Mutating an antibody Fv against a clostridial putative Se/S carrier protein

The target, a putative Se/S carrier protein-like domain-containing protein from Clostridia: MEDILFTFHNTHHSILAEKILLEANIPVKVMPMPEVITAGCGLCLRLPEADGLCAYHLLKSSSISPRGIYRKNSGLYVELQIETLHT

The starting Fv: VH: QITLKESGPTLVKPTQTLTLTCTFSGFSLDDVFIDVSWIRQPPGKALEWLASIFWYDYKFYNPSLKSRLTVTKDTSKNQVVLTMTNMDPVDTATYYCARSYMGVYDYWGQGTLVTVSS VL: DIQMTQSPSSLSTSVGDRVTITCRASQDIDNKLAWYQQKPGKAPKLLIYDATSLQSGVASRFSGSGSGTDFTFTISSLQPEDVATYFCQQYYFDPFTFGQGTKLEIK

HC and LC denote the binder's heavy and light chains, each numbered sequentially. Every structure and effect here is predicted, and none comes from a measurement.

The site centres on a target helix carrying Thr11, His12, Ile15, Leu16, Glu18 and Lys19. Around it lie the loop residues His9, Asn10 and Cys41 and the strand residues Val30, Leu43 and Arg67. The HC loops cover the helix, while CDR-L3 meets its start and the preceding loop.

1. Adding HC Phe60Arg + LC Asp94Pro should make predicted binding far weaker. Originally, HC Phe60 in CDR-H2 rests on target Thr11 and Cys41, and LC Asp94 in CDR-L3 hydrogen-bonds to the side chain and backbone of Thr11. The variant cannot be placed reliably. Proline could not supply those bonds, but either mutation may be responsible.

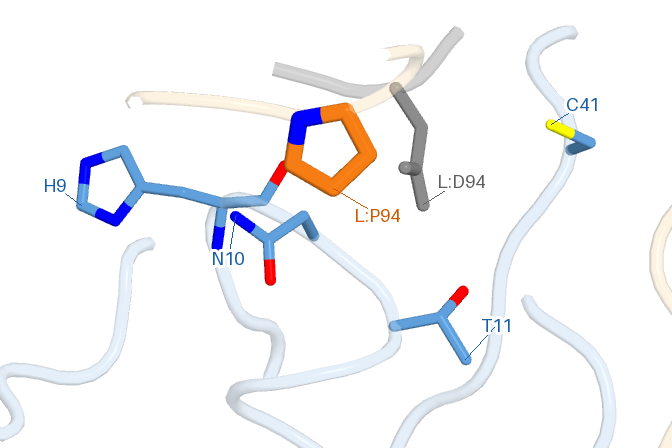
LC Asp94Pro overlaid on the earlier pose, with the old side chain gray, the new one orange, and target His9, Asn10, Thr11 and Cys41 blue. Dashes in these pictures mark polar contacts in a single prediction; the text goes by what most predictions agree on, which may be fewer bonds.

2. For HC Tyr58Ile + LC Tyr92Leu, the model expects binding to hold roughly steady. HC Tyr58 in CDR-H2 lies against target Ile15, Val30 and Leu43 and hydrogen-bonds to Glu18; isoleucine reaches only Ile15. LC Leu92 preserves the packing with target His9 and the backbone bond to Asn10. A new hydrogen bond from the HC Gly103 backbone to target His12 may offset the losses. Neither mutation is kept.

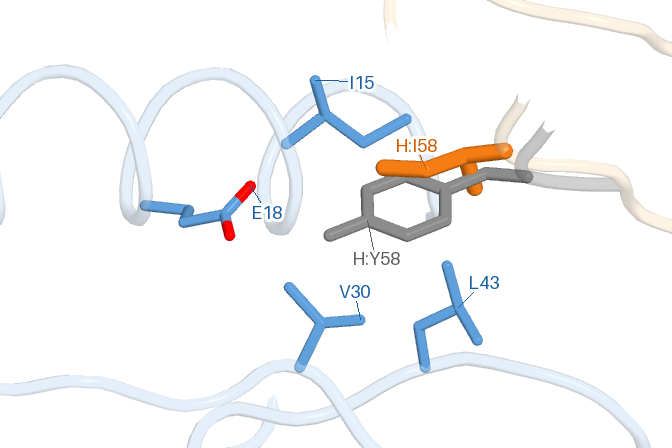
HC Tyr58Ile with target Ile15, Glu18, Val30 and Leu43.

3. All told, the HC Gly103Asn + LC Asp94Ala variant is predicted to bind much more weakly. HC Gly103 in CDR-H3 only grazes target His12 beforehand, and no dependable pose emerges afterward. Alanine lacks the carboxylate that holds target Thr11, a plausible cause, though replacing the glycine could also matter.

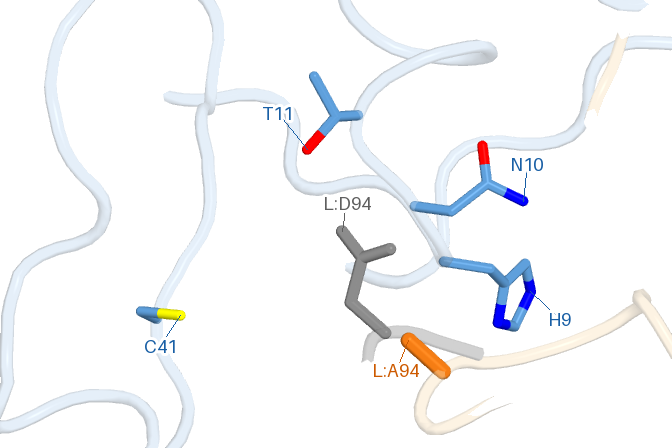
LC Asp94Ala with target His9, Asn10, Thr11 and Cys41.

4. The HC Phe54Ile + HC Tyr58Ile change hurts modelled binding badly and leaves the pose uncertain. HC Phe54 in CDR-H2 normally spans target Thr11, His12 and Ile15. Since HC Tyr58Ile is tolerated in round 2, albeit with another partner, suspicion falls on losing the broad phenylalanine ring.

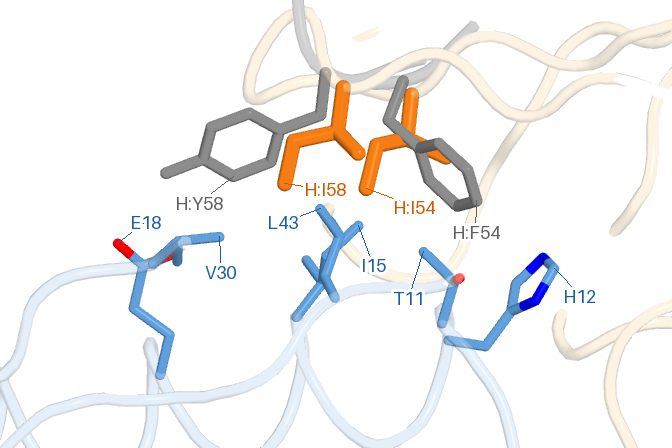
HC Phe54Ile + HC Tyr58Ile overlaid on the earlier pose, near target Thr11, His12, Ile15 and Glu18.

5. The HC Gly103Leu + LC Tyr92Val variant is expected to show far weaker binding than the best design so far, still the starting Fv. Its contacts are unresolved. Leucine might crowd target His12, or beta-branched valine might disturb the LC backbone bond to target Asn10.

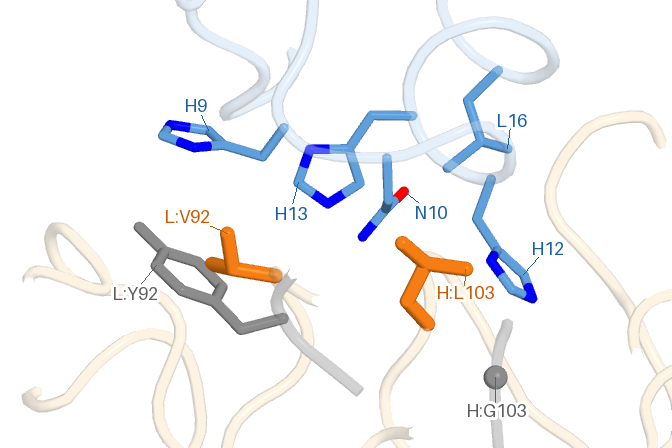
HC Gly103Leu + LC Tyr92Val with target His9, Asn10, His12, His13 and Leu16.

6. Note that HC Tyr58Phe + LC Phe93Lys is expected to weaken the complex greatly. There is no trustworthy pose, but HC Phe58 lacks the hydroxyl for bonding to target Glu18. LC Phe93 in CDR-L3 sits against target His9 and Arg67, where a lysine would probably meet charge repulsion.

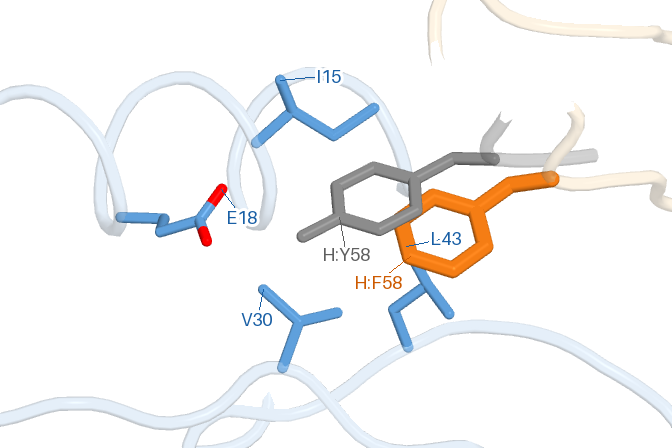
HC Tyr58Phe with target Ile15, Glu18, Val30 and Leu43.

7. Adding HC Tyr58Phe alone should make computed binding weaker. Only the hydroxyl goes, suggesting that its bond to target Glu18 is useful, although round 2 manages without it and this pose is uncertain. The milder drop implies that LC Phe93Lys adds harm in round 6.

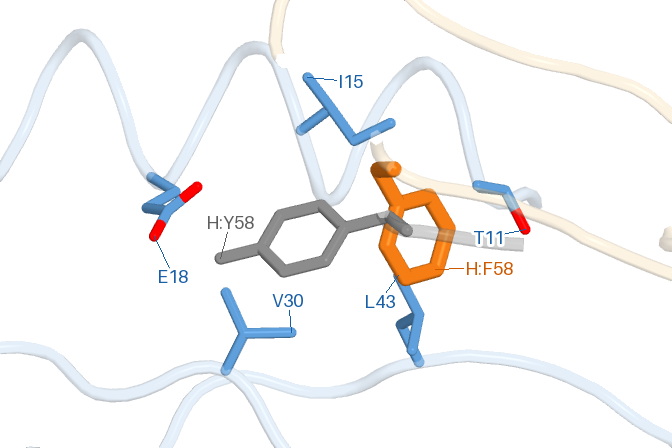
HC Tyr58Phe with target Thr11, Ile15, Glu18, Val30 and Leu43.

8. For HC Tyr61Arg, the model expects binding to stay about level. Both side chains merely brush target Cys41, so this CDR-H2 position seems peripheral. The starting Fv remains the best design so far.

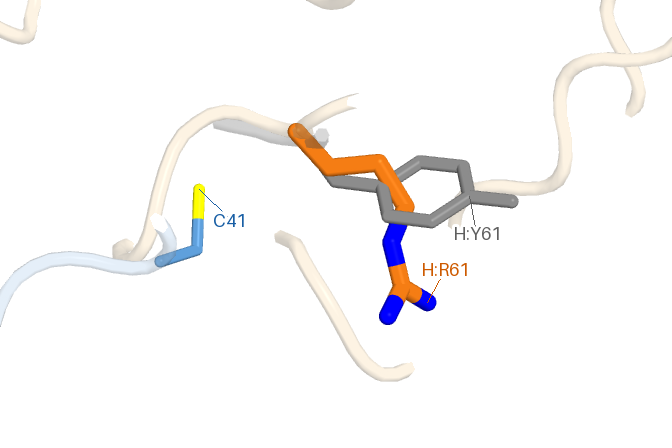
HC Tyr61Arg beside target Cys41.

9. All told, the LC Phe93Glu variant is predicted to bind far more strongly. Phenylalanine simply leans on target His9 and Arg67. Glutamate keeps the His9 packing, hydrogen-bonds to it and forms a salt bridge with Arg67. Charge complementarity would explain both this and the lysine result in round 6. The mutation is carried forward.

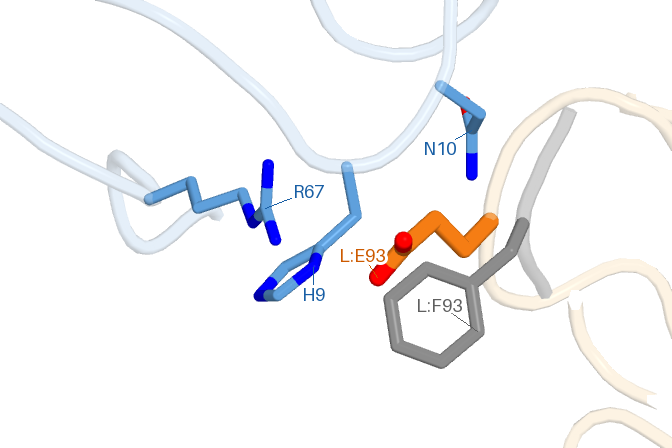
LC Phe93Glu with target His9, Asn10 and Arg67.

10. The HC Phe33Leu + HC Phe60Ser change helps predicted binding. HC Leu33 in CDR-H1 takes over the ring's contact with target Leu16, while HC Ser60 keeps target Thr11 and gives up Cys41. These contacts do not explain the gain, and neither mutation is tested alone. Both are kept.

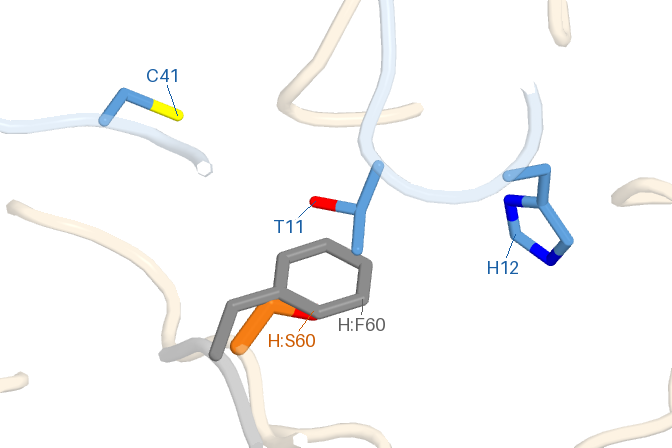
HC Phe60Ser with target Thr11, His12 and Cys41.

11. The HC Tyr58Ile + HC Ser60Ala variant is expected to show weaker binding than the best design so far. Isoleucine retains target Ile15 but loses Glu18, Val30 and Leu43, and alanine hardly reaches Thr11. Unlike in round 2, no new bond appears, which may explain the different result.

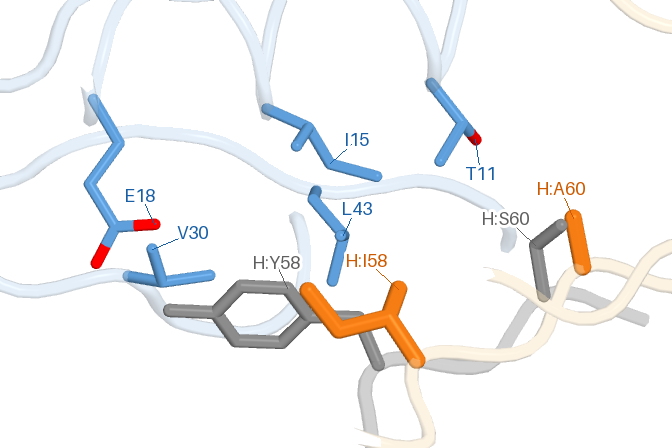
HC Tyr58Ile + HC Ser60Ala with target Thr11, Ile15, Glu18, Val30 and Leu43.

12. Note that HC Asp35Phe is expected to weaken the complex. This CDR-H1 position trades a hydrogen bond to target His12 for packing. His12 also loses its contact with HC Met102 and the hydrogen bonds it now has with HC Ser100 and the HC Gly103 backbone. The ring probably disrupts a polar pocket, outweighing a new contact between HC Val32 and target Leu16.

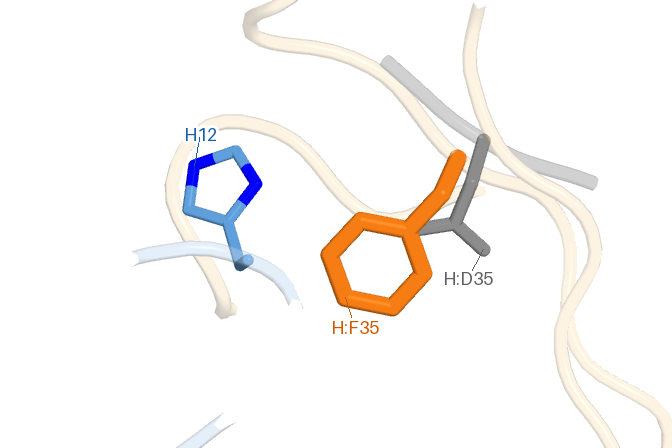
HC Asp35Phe beside target His12.

13. Adding HC Val32Leu + HC Gly103Pro should make modelled binding much weaker. In CDR-H1, leucine touches target Ile15 and Lys19 just as valine does. Proline, which has no backbone NH, replaces the hydrogen bond to target His12 with packing, and HC Tyr58 stops packing against target Glu18. Proline is the likelier culprit, though it is not isolated.

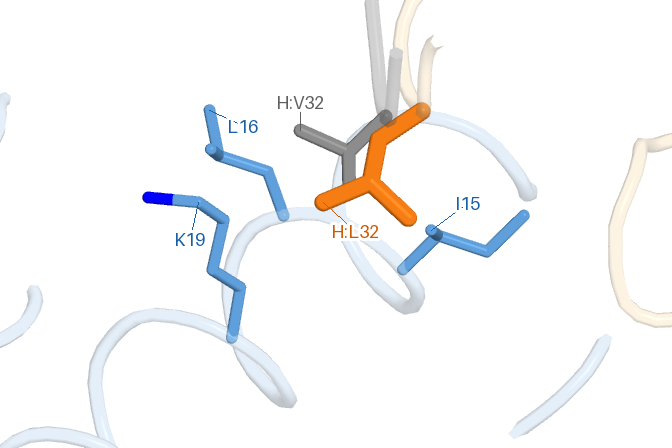
HC Val32Leu with target Ile15, Leu16 and Lys19.

14. For LC Tyr91Leu, the model expects binding to fall steeply. The tyrosine only skims target Asn10 and the variant has no reliable pose, so contacts offer no explanation. Perhaps the ring supports CDR-L3 or the pairing of the two chains.

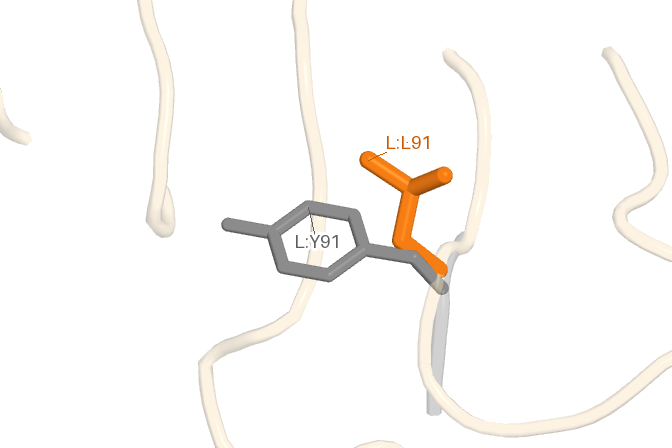
LC Tyr91Leu overlaid on the earlier pose, with no target residue close enough to draw.

15. All told, the HC Tyr58Trp + HC Lys59Ser variant is predicted to bind more weakly. Tryptophan still covers target Ile15, Val30 and Leu43 but loses Glu18, hydrogen bond included. Serine drops the lysine's faint contact with target Leu43. The missing bond fits round 7, though either mutation could contribute.

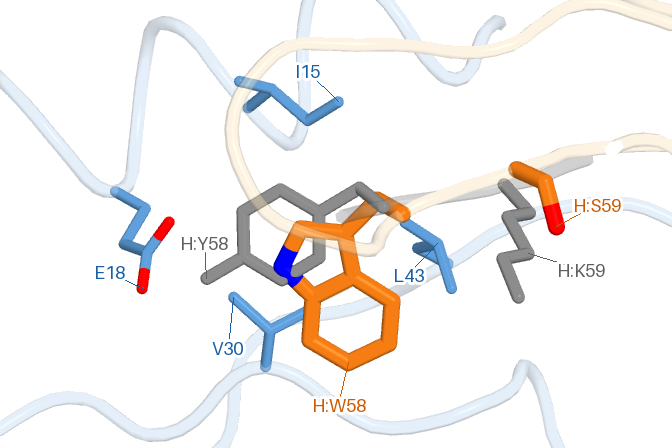
HC Tyr58Trp + HC Lys59Ser with target Ile15, Glu18, Val30 and Leu43.

16. The HC Tyr58Phe + LC Phe96Val change hurts computed binding severely. Target Glu18 is released again, and in CDR-L3 valine falls short of target Asn10 and His12, which the ring covers. HC Ser60 also loses target Thr11, and HC Ser100 and Gly103 lose their bonds to His12. The LC ring may help organize that pocket.

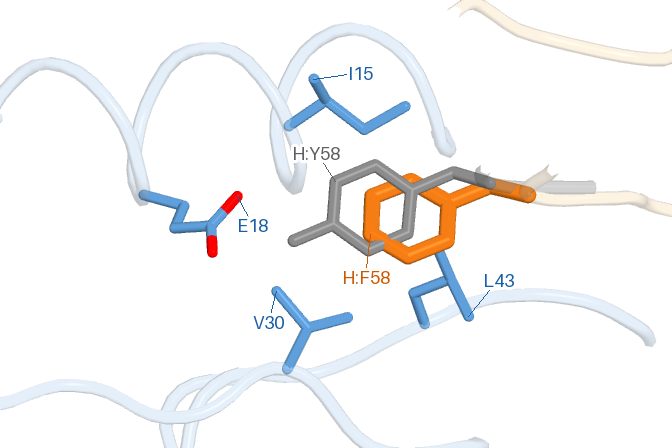
HC Tyr58Phe with target Ile15, Glu18, Val30 and Leu43.

17. Note that HC Asp35Lys + LC Tyr91Leu is expected to weaken the complex sharply. Lysine replaces an acidic partner of target His12, and the pose is unresolved. LC Tyr91Leu is very damaging alone, however, so this says little about the charge reversal.

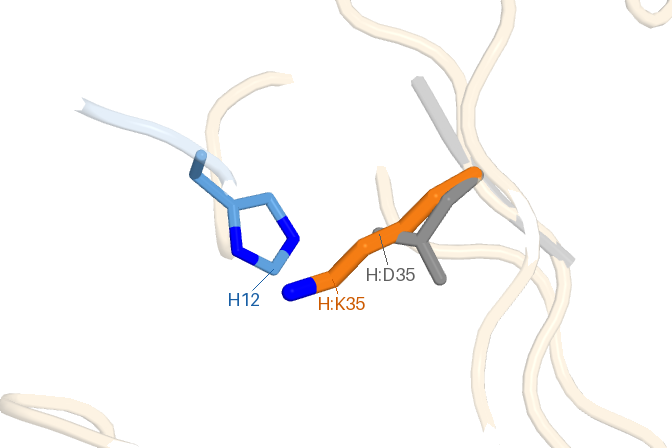
HC Asp35Lys overlaid on the earlier pose beside target His12.

18. The HC Trp55Val + LC Phe96Tyr variant is expected to show stronger binding than the best design so far, from round 10. At HC position 55 in CDR-H2, both residues only graze target Ile15. LC Tyr96 keeps the packing against target Asn10 and His12 and adds a hydrogen bond to His12. That bond is a plausible source of the gain, but the pair is never separated. Both are kept.

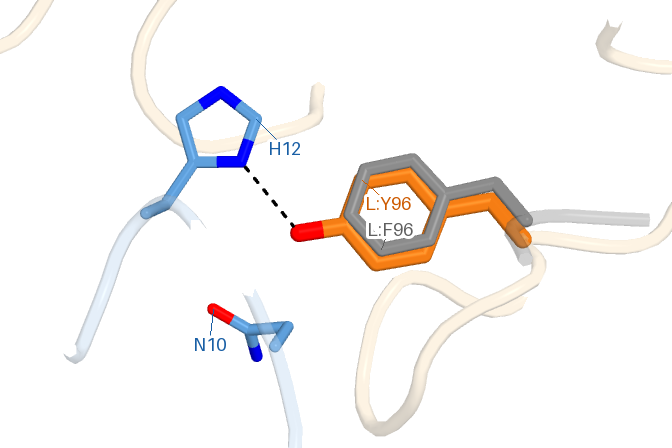
LC Phe96Tyr with target Asn10 and His12.

The best design overall carries HC Phe33Leu + HC Trp55Val + HC Phe60Ser + LC Phe93Glu + LC Phe96Tyr. It is predicted to bind far better than the start, with a confidently modelled interface.

Its sequence: VH: QITLKESGPTLVKPTQTLTLTCTFSGFSLDDVLIDVSWIRQPPGKALEWLASIFVYDYKSYNPSLKSRLTVTKDTSKNQVVLTMTNMDPVDTATYYCARSYMGVYDYWGQGTLVTVSS VL: DIQMTQSPSSLSTSVGDRVTITCRASQDIDNKLAWYQQKPGKAPKLLIYDATSLQSGVASRFSGSGSGTDFTFTISSLQPEDVATYFCQQYYEDPYTFGQGTKLEIK

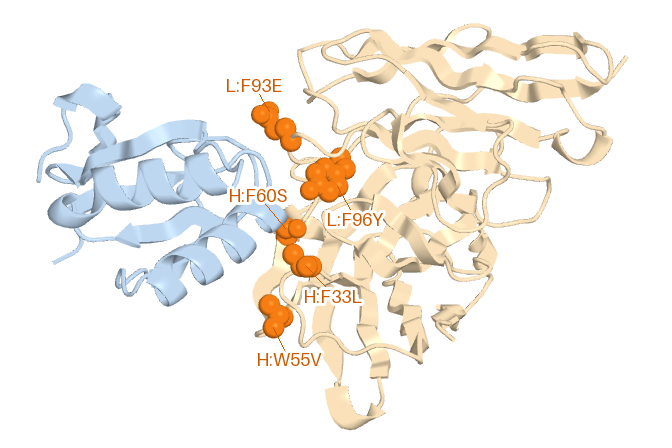
The whole final complex, with the target pale blue, the binder pale orange and side chains that differ from the start as orange spheres.

So what does this target want? The predictions favor surrounding target His12 with hydrogen-bond partners (HC Asp35, HC Ser100, the HC Gly103 backbone and LC Tyr96), backed by packing from HC Phe54 and Met102. They also favor two acids in CDR-L3: LC Glu93 facing target His9 and Arg67, the only gain traced to a single mutation, and LC Asp94 holding target Thr11.

Along the helix, tyrosine looks safest at HC position 58, where it combines hydrophobic packing with a bond to target Glu18. Aliphatic side chains suffice at HC positions 32 and 33, and smaller residues are accepted at HC positions 55 and 60.

The predictions argue against a bulky hydrophobe at HC position 35 and against leucine in place of LC Tyr91, despite its slight contact. On the weaker evidence of paired mutations, they also discourage a positive charge at LC position 93, replacing HC Gly103 or LC Asp94, and removing the rings at HC position 54 or LC position 96.